Q: An arginine stands out beside the hydrophobic patch of this site, on the Fe-containing alcohol dehydrogenase-like C-terminal domain-containing protein from Gnathostomata.

The target is: MHLASVFAGIGFGNAGVHLCHGMSYPIAGNVKTHRAQGYSVDHPLVPHGLSVVLTSPAVFTFTSTVCPERHLQAAQILGADVSSVKLADSGLVLADTLRSLLWDLQVEDGLQALGYQSEDVPALVQGTIPQERVTKLSPRSHTHDDLEELFQQSLKLY

The starting minibinder is: GSDDEAKFLANLSLDAFLEAVMELIIMFFNPDVDDKGTIRTIVSLLKILGSRNPDDNPRFSKVAEKLIEALEEFLEDKDDDDDDDDDDAS

Predicted structure:
Amino acid sequence: MHLASVFAGIGFGNAGVHLCHGMSYPIAGNVKTHRAQGYSVDHPLVPHGLSVVLTSPAVFTFTSTVCPERHLQAAQILGADVSSVKLADSGLVLADTLRSLLWDLQVEDGLQALGYQSEDVPALVQGTIPQERVTKLSPRSHTHDDLEELFQQSLKLY
Amino acid sequence: GSDDEAKFLANLSLDAFLEAVMELIIMFFNPDVDDKGTIRTIVSLLKILGSRNPDDNPRFSKVAEKLIEALEEFLEDKDDDDDDDDDDAS
């Protein structure tokens, strides 16, 4: 059962998460061996929340150049002390704050923990391309090369 | 059985929590949705999700409490910014 996929369809039209959302489809769809803890299924499964968050630090670093103040606000609501943070560092601070939260929750260490390797990235990029209606809502436009770099950066989370 | 459903729902708590965090972040990237009511709704959801610590995981509870505290502080600062200057020296 894919209850998590129902939650993913109710975004606020925010471009940063929409890029993560579009990237999440091939992450969940191409998984070969990963078994979701606590689910009673006979097949590989990546919960939707997991498939969205693993690329999010790379994606938010990428999008921060367009709307740095909003990235800093997001970092603040995640508990970061932003009082002395320059706007140019907003994406880094948001990404690091998010990594710390995911670390405390014991979230898997990137796409590599799901069984993906660098040679899988082209297939993940190809799986993201059909999600253009979602991914083009990103506040920063992206090329296929950008997608490749974002997936490569997401192979390790920590 | 109800035990199987309880285990299923308990393990969904982390996944739903991660989705709620992502939804919270996307609100700040959308200039048309700057709504105290929406933030308060998300805080309420996080409190519910945080209270469903399925394995008595102290890290999950700690993360949820820390995040809720930060959000409540953010809402408090936003309320202060909406207050008029109370200068009665006219």

How do they meet?

A: That arginine, target R70, hydrogen-bonds to the backbone of binder F28. The binder's first helix supplies most of the interface, with its third alongside. All structures and outcomes here are computed, and none is measured.

Q: Binder V21 grazes target L78, while binder L71 and F74 rest on target I77. Is predicted binding lower or higher after V21I/L71E/F74L?

A: Lower, so the start remains the reference, the best design so far, on which each mutant is built. E71 and L74 still meet target I77, and I21 grazes target L98 and L105. A charge against isoleucine may be costly, but no substitution is isolated.

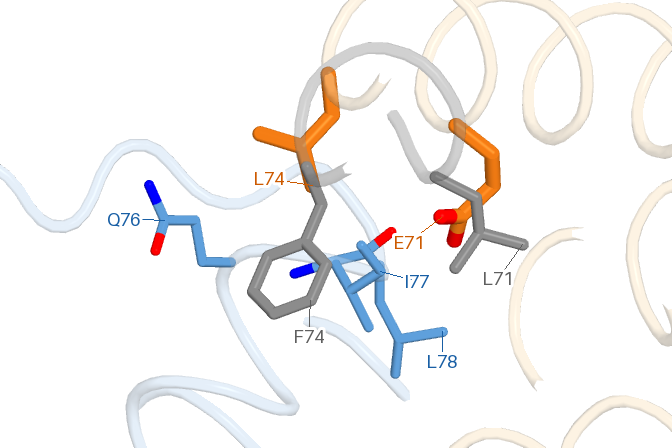
F74L and L71E near target Q76, I77 and L78, with old side chains gray, new ones orange and target residues blue. Each close-up shows one of several predicted models, with close polar atoms joined by dashes; the discussion ignores those that don't recur across predictions.

Q: Binder E19 lies against target H48 and G49. Is E19F likely to hurt the interaction?

A: No, it is predicted to stay about the same. The ring meets target H21 and H48, apparently an even trade.

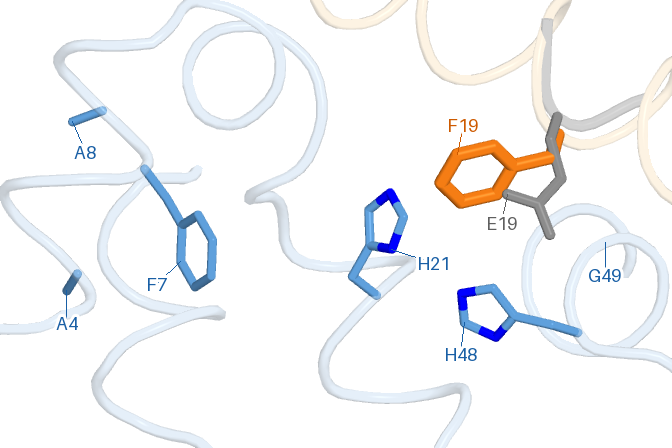
E19F with target H21, H48 and G49.

Q: Binder V21 grazes target L78, R59 touches target D104 and Q106, and binder F60 touches target L105. Does V21E/R59H/F60M make a weaker binder?

A: Yes, weaker in the prediction. H59 hydrogen-bonds to target Q106 and M60 keeps target L105. E21 sits near target L98, L101, L102 and L105, plausibly poor surroundings for a carboxylate.

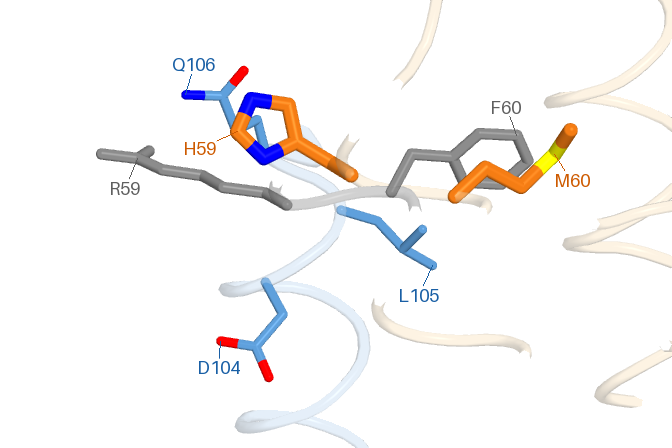
R59H and F60M with target D104, L105 and Q106.

Q: Binder F8 rests on target Y39, and N11 skims target Q37 and G38. Binder D15 touches target P47 and hydrogen-bonds to the backbone of target G49 and L50. Would F8W/N11S/D15I be worth keeping?

A: No, predicted binding declines sharply. W8 and S11 find no lasting partner, and I15 merely touches target G49. Isoleucine's side chain cannot hydrogen-bond, which probably explains part of the loss.

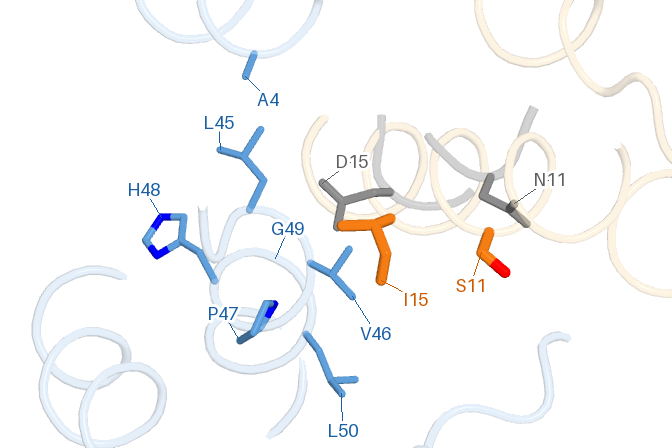
D15I and N11S with target P47, G49 and L50.

Q: Back at binder E19, beside target H48 and G49, what is the expected affinity change for E19K?

A: None to speak of. K19 keeps both contacts despite the reversed charge, suggesting that charge matters little here.

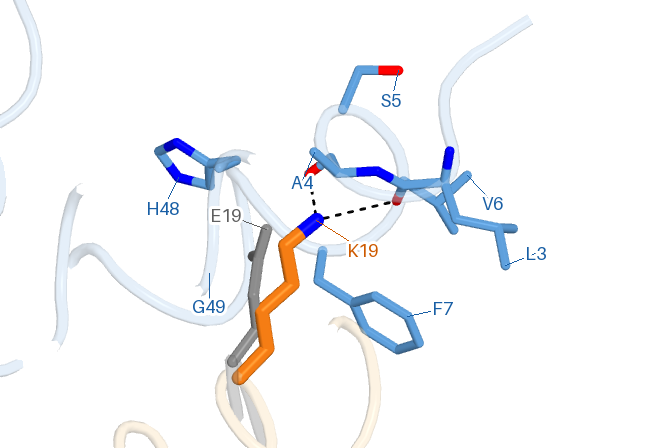
E19K with target H48 and G49.

Q: Is predicted binding lower or higher after D15M alone, replacing the aspartate bonded to target G49 and L50?

A: Lower. M15 touches target P47 and L50 without those hydrogen bonds, the binder shifts, and its L18 leaves target G49 and V107. A short carboxylate suits backbone NH groups and probably holds the helix in place.

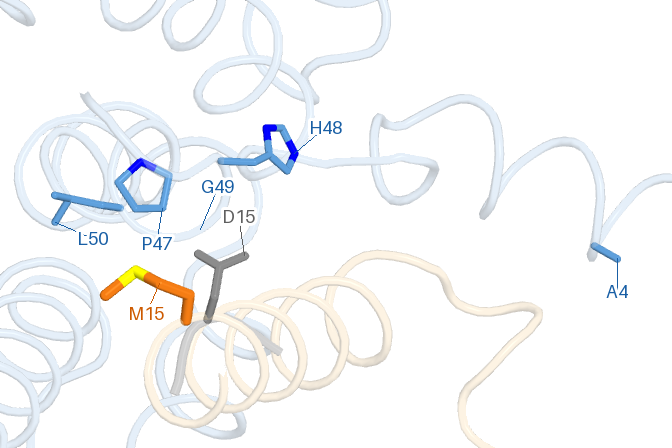
D15M with target P47, G49 and L50.

Q: D15N/M22S/L71V changes that same aspartate, the methionine against target V52, V53, S56 and F60, and a leucine on target I77. Is it likely to hurt?

A: Yes, the predicted damage is large. The binder cannot be placed reliably, so its new contacts are unknown. Serine may leave the methionine's mostly hydrophobic pocket unfilled, but any of the three could contribute.

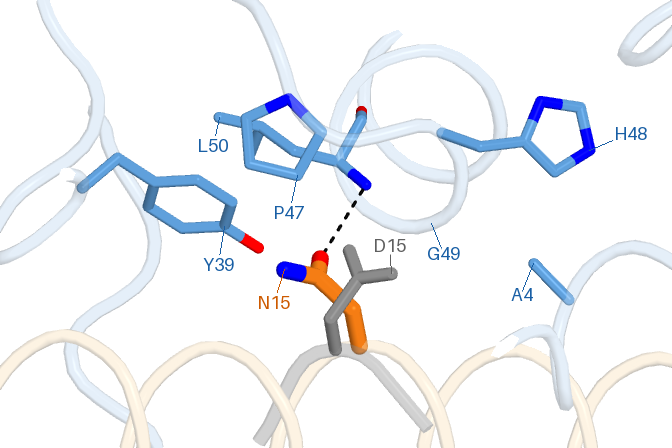
D15N with target P47, G49 and L50.

Q: Binder E23 skims target I10 and F12, I25 presses on target F60 and L78, and N30 skims target N14. Does E23D/I25V/N30Q make a weaker binder?

A: Not weaker, just equivalent as modelled. V25 keeps both partners, so a smaller branched side chain seems sufficient. D23 and Q30 make only glancing contacts.

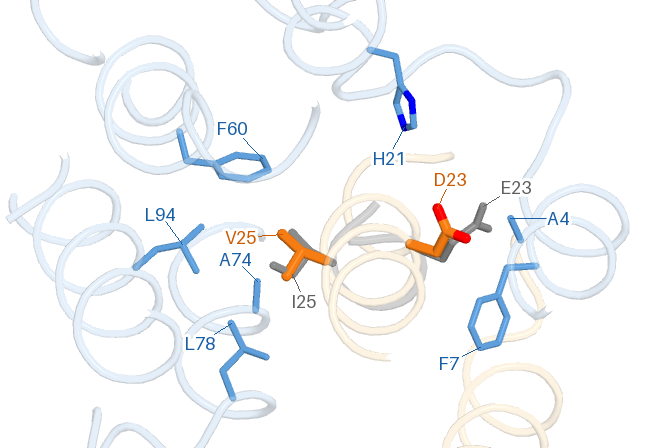
I25V and E23D with target H21, F60 and L78.

Q: Binder L12 grazes target Y39, I26 grazes target V17, and L71 rests on target I77. Would L12K/I26M/L71R be worth keeping?

A: No, predicted binding declines. K12 stays peripheral and M26 reaches target H21, but R71 loses steady contact. Both mutants with a charge at binder position 71 fare worse, hinting that leucine suits it, though both carry other substitutions.

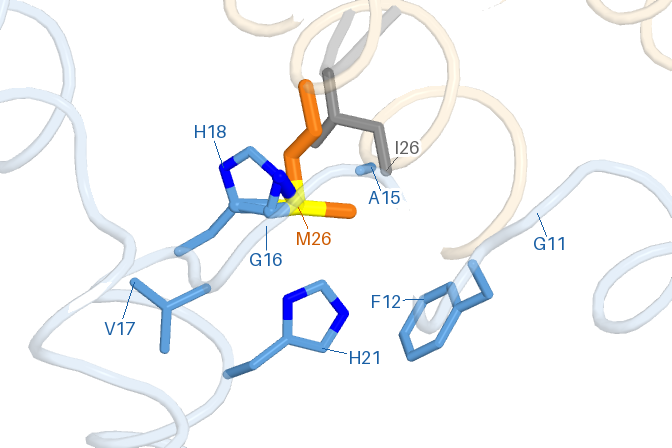
I26M with target V17 and H21.

Q: Binder S13 has no steady partner, F29 meets target F60, R70 and H71, and A70 skims target Q76, I77 and G79. What is the expected affinity change for S13L/F29V/A70R?

A: An increase, and this becomes the reference. L13 stays free, V29 keeps target F60 and H71, and the binder's new R70 lies along target I77, L78 and G79. Target R70 gains a hydrogen bond to the backbone of binder M27. The smaller valine may give it room, while the binder's long arginine may add packing.

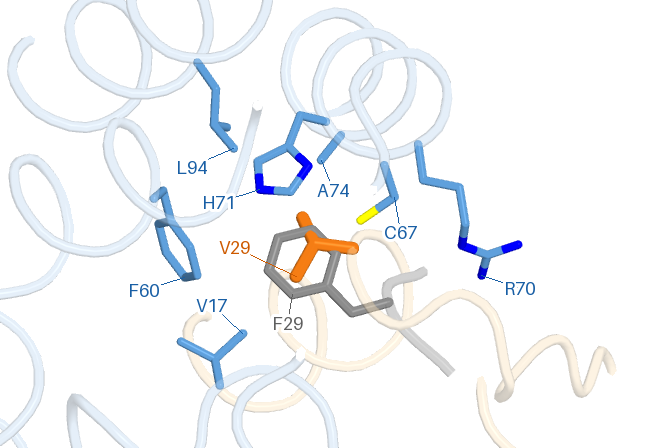
F29V with target F60, R70 and H71.

Q: Binder L24 now grazes target I77, and binder F60 touches target L105. Binder F28 covers target Q73, A74 and I77, besides its backbone bond. Is predicted binding lower or higher after L24Y/F28I/F60I?

A: Lower. Y24 meets target I77, but I28 keeps only target A74 and the backbone bond, and I60 disengages. Binder M27 and N30 lose their backbone bonds to target R70. Isoleucine may be too compact to replace the ring at 28.

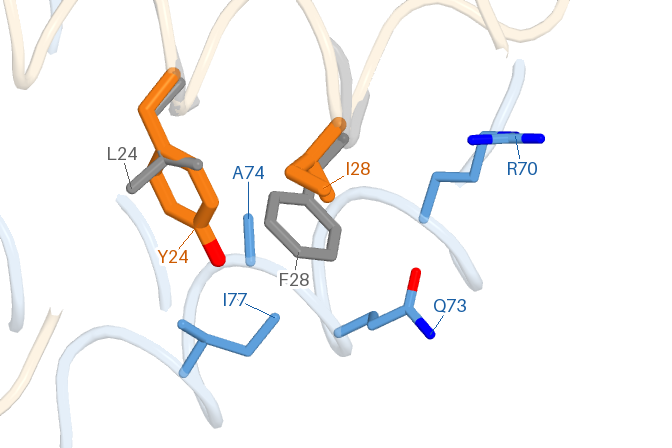
F28I and L24Y with target R70, Q73, A74 and I77.

Q: Binder K7 has no steady partner, while V33 bonds through its backbone to target R70, which binder D34 brushes. Is K7A/V33Y/D34Q likely to hurt?

A: No, it is predicted to help, and becomes the reference. Y33 lies against target R70 in place of the hydrogen bond, while A7 and Q34 make no lasting contact. Aromatic rings pair well with arginine, a possible reason, though tyrosine is not tested alone.

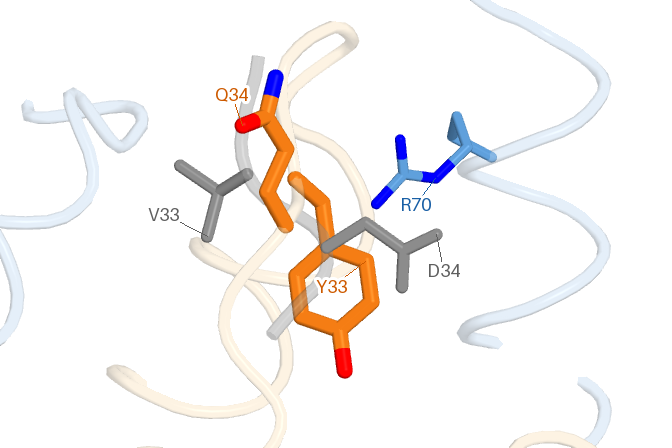
V33Y and D34Q with target R70.

Q: Binder F60 still touches target L105. Does F60L make a weaker binder?

A: Not weaker; predicted to be stronger, in fact, and it is the new reference. L60 keeps target L105, and neighboring binder R59 gains a hydrogen bond to target Q106. Leucine's particular shape may let this edge settle, since methionine and isoleucine appear here only in losing combinations.

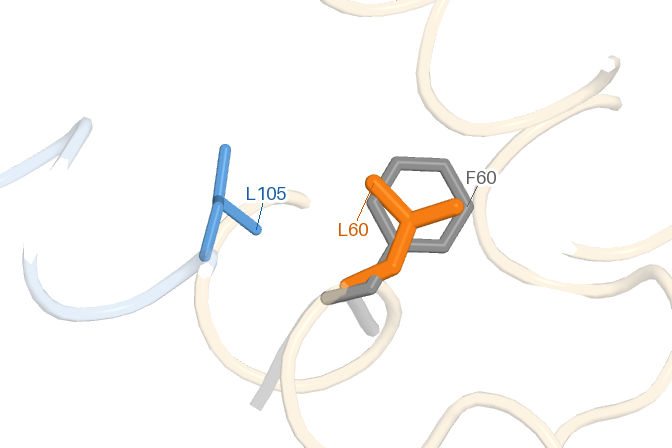
F60L with target L105.

Q: Binder L24 grazes target I77, I26 grazes target N14, V17 and H21, and F28 engages target R70, Q73, A74 and I77. Would L24P/I26K/F28L be worth keeping?

A: No, predicted binding falls steeply. The binder shifts, P24 has no steady contact, K26 meets target H18, and L28 loses target Q73 and A74. Proline lacks the NH a helix needs, so it may distort the first helix.

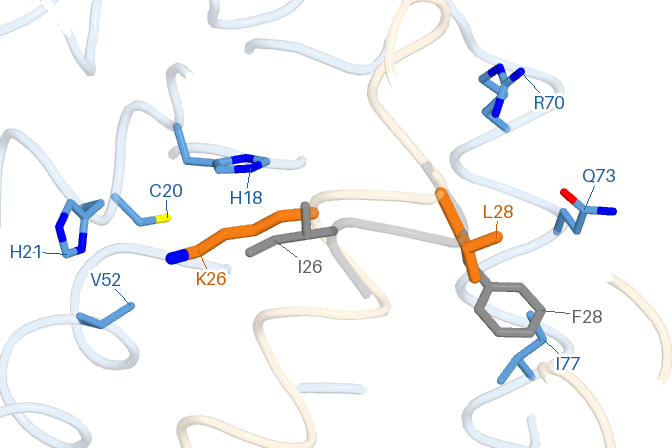
I26K and F28L with target H18, R70, Q73 and I77.

Q: Binder R59 hydrogen-bonds to target Q106. What is the expected affinity change for R59T?

A: Essentially none. T59 touches target D104 instead. The bond therefore seems dispensable, and is unlikely to explain the gain from F60L by itself.

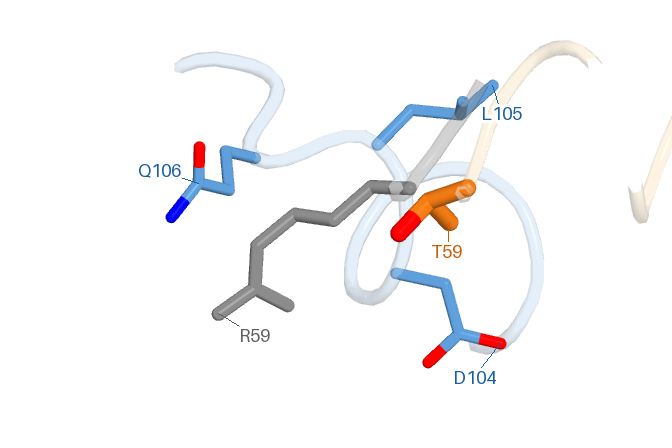
R59T with target D104, L105 and Q106.

Q: Binder M22 nestles among target V52, V53, S56, F60 and L98. Binder D32 is free, and V63 touches target L101 and L105. Is predicted binding lower or higher after M22V/D32R/V63I?

A: Neither; essentially the same. V22 meets target C20, V52 and V53, R32 stays free, and I63 keeps both leucines. New contacts, including a hydrogen bond from binder E19 to target H48, may offset valine's shorter reach.

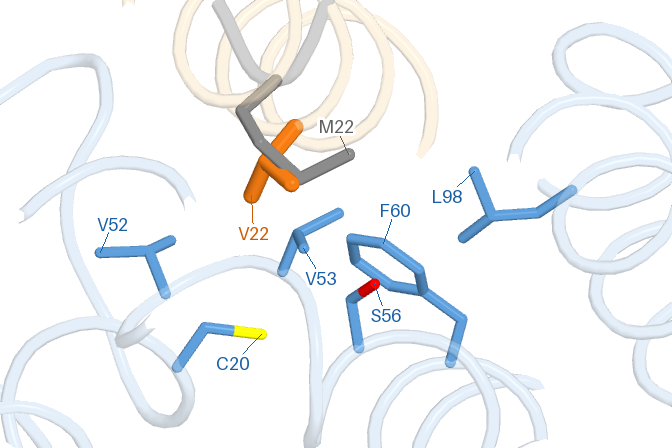
M22V with target C20, V52, V53 and F60.

Q: Binder L18 sits against target G49, V53 and V107, V63 against target L101 and L105, and F74 against target I77. Is L18A/V63I/F74E likely to hurt?

A: Yes, severely in the prediction. A18 only brushes target V53, E74 touches target I77 and bonds to target Q73, and backbone bonds to target R70 disappear. I63 keeps its contacts and is tolerated in the previous mutant, so lost leucine packing or the new charge is the likelier cause.

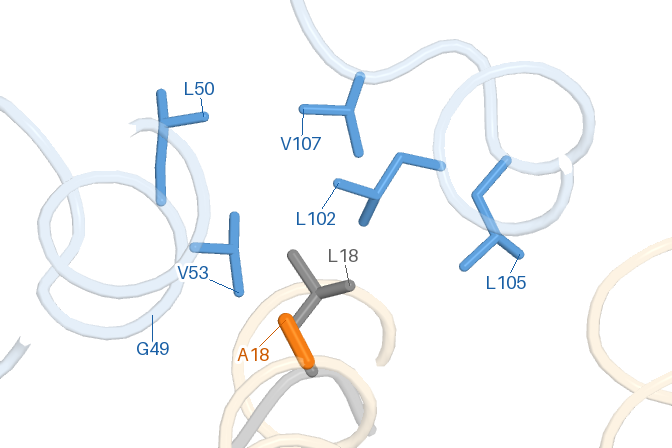
L18A with target G49, V53 and V107.

Q: Which design is best overall?

A: The one carrying K7A/S13L/F29V/V33Y/D34Q/F60L/A70R, which has a confidently modelled interface and is predicted to bind far better than the start.

Its sequence is: GSDDEAAFLANLLLDAFLEAVMELIIMFVNPDYQDKGTIRTIVSLLKILGSRNPDDNPRLSKVAEKLIERLEEFLEDKDDDDDDDDDDAS

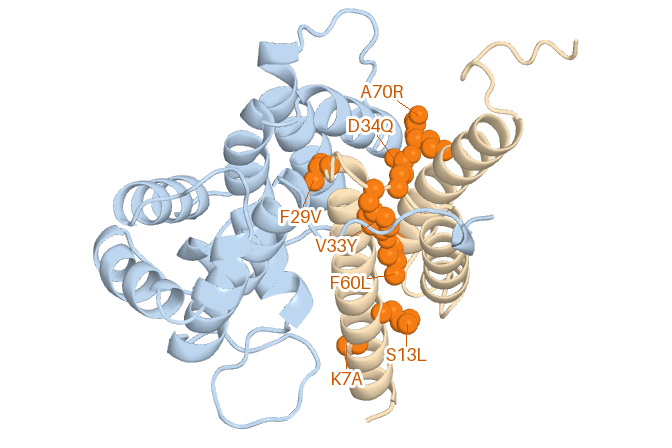
The final complex, with the target pale blue, the binder pale orange and side chains that differ from the start as orange spheres.

Q: What does this target want from a binder?

A: The predictions favor aspartate at binder position 15, bonded to the backbone of target G49 and L50, followed by a hydrophobic helix face of L18, M22, I25 and F28. Valine seems tolerated at 22 and 25. Around target R70 they favor available backbone carbonyls, with binder V29 and Y33, each supported only in combination. On the third helix they favor leucine at 60 against target L105, and binder R70, L71 and F74 around target I77. Binder positions 19 and 59 look permissive.

They disfavor replacing binder D15. Less certainly, because the substitutions come in groups, they disfavor alanine at 18, serine at 22, proline at 24, losing the ring at 28, and charges at 21, 71 or 74.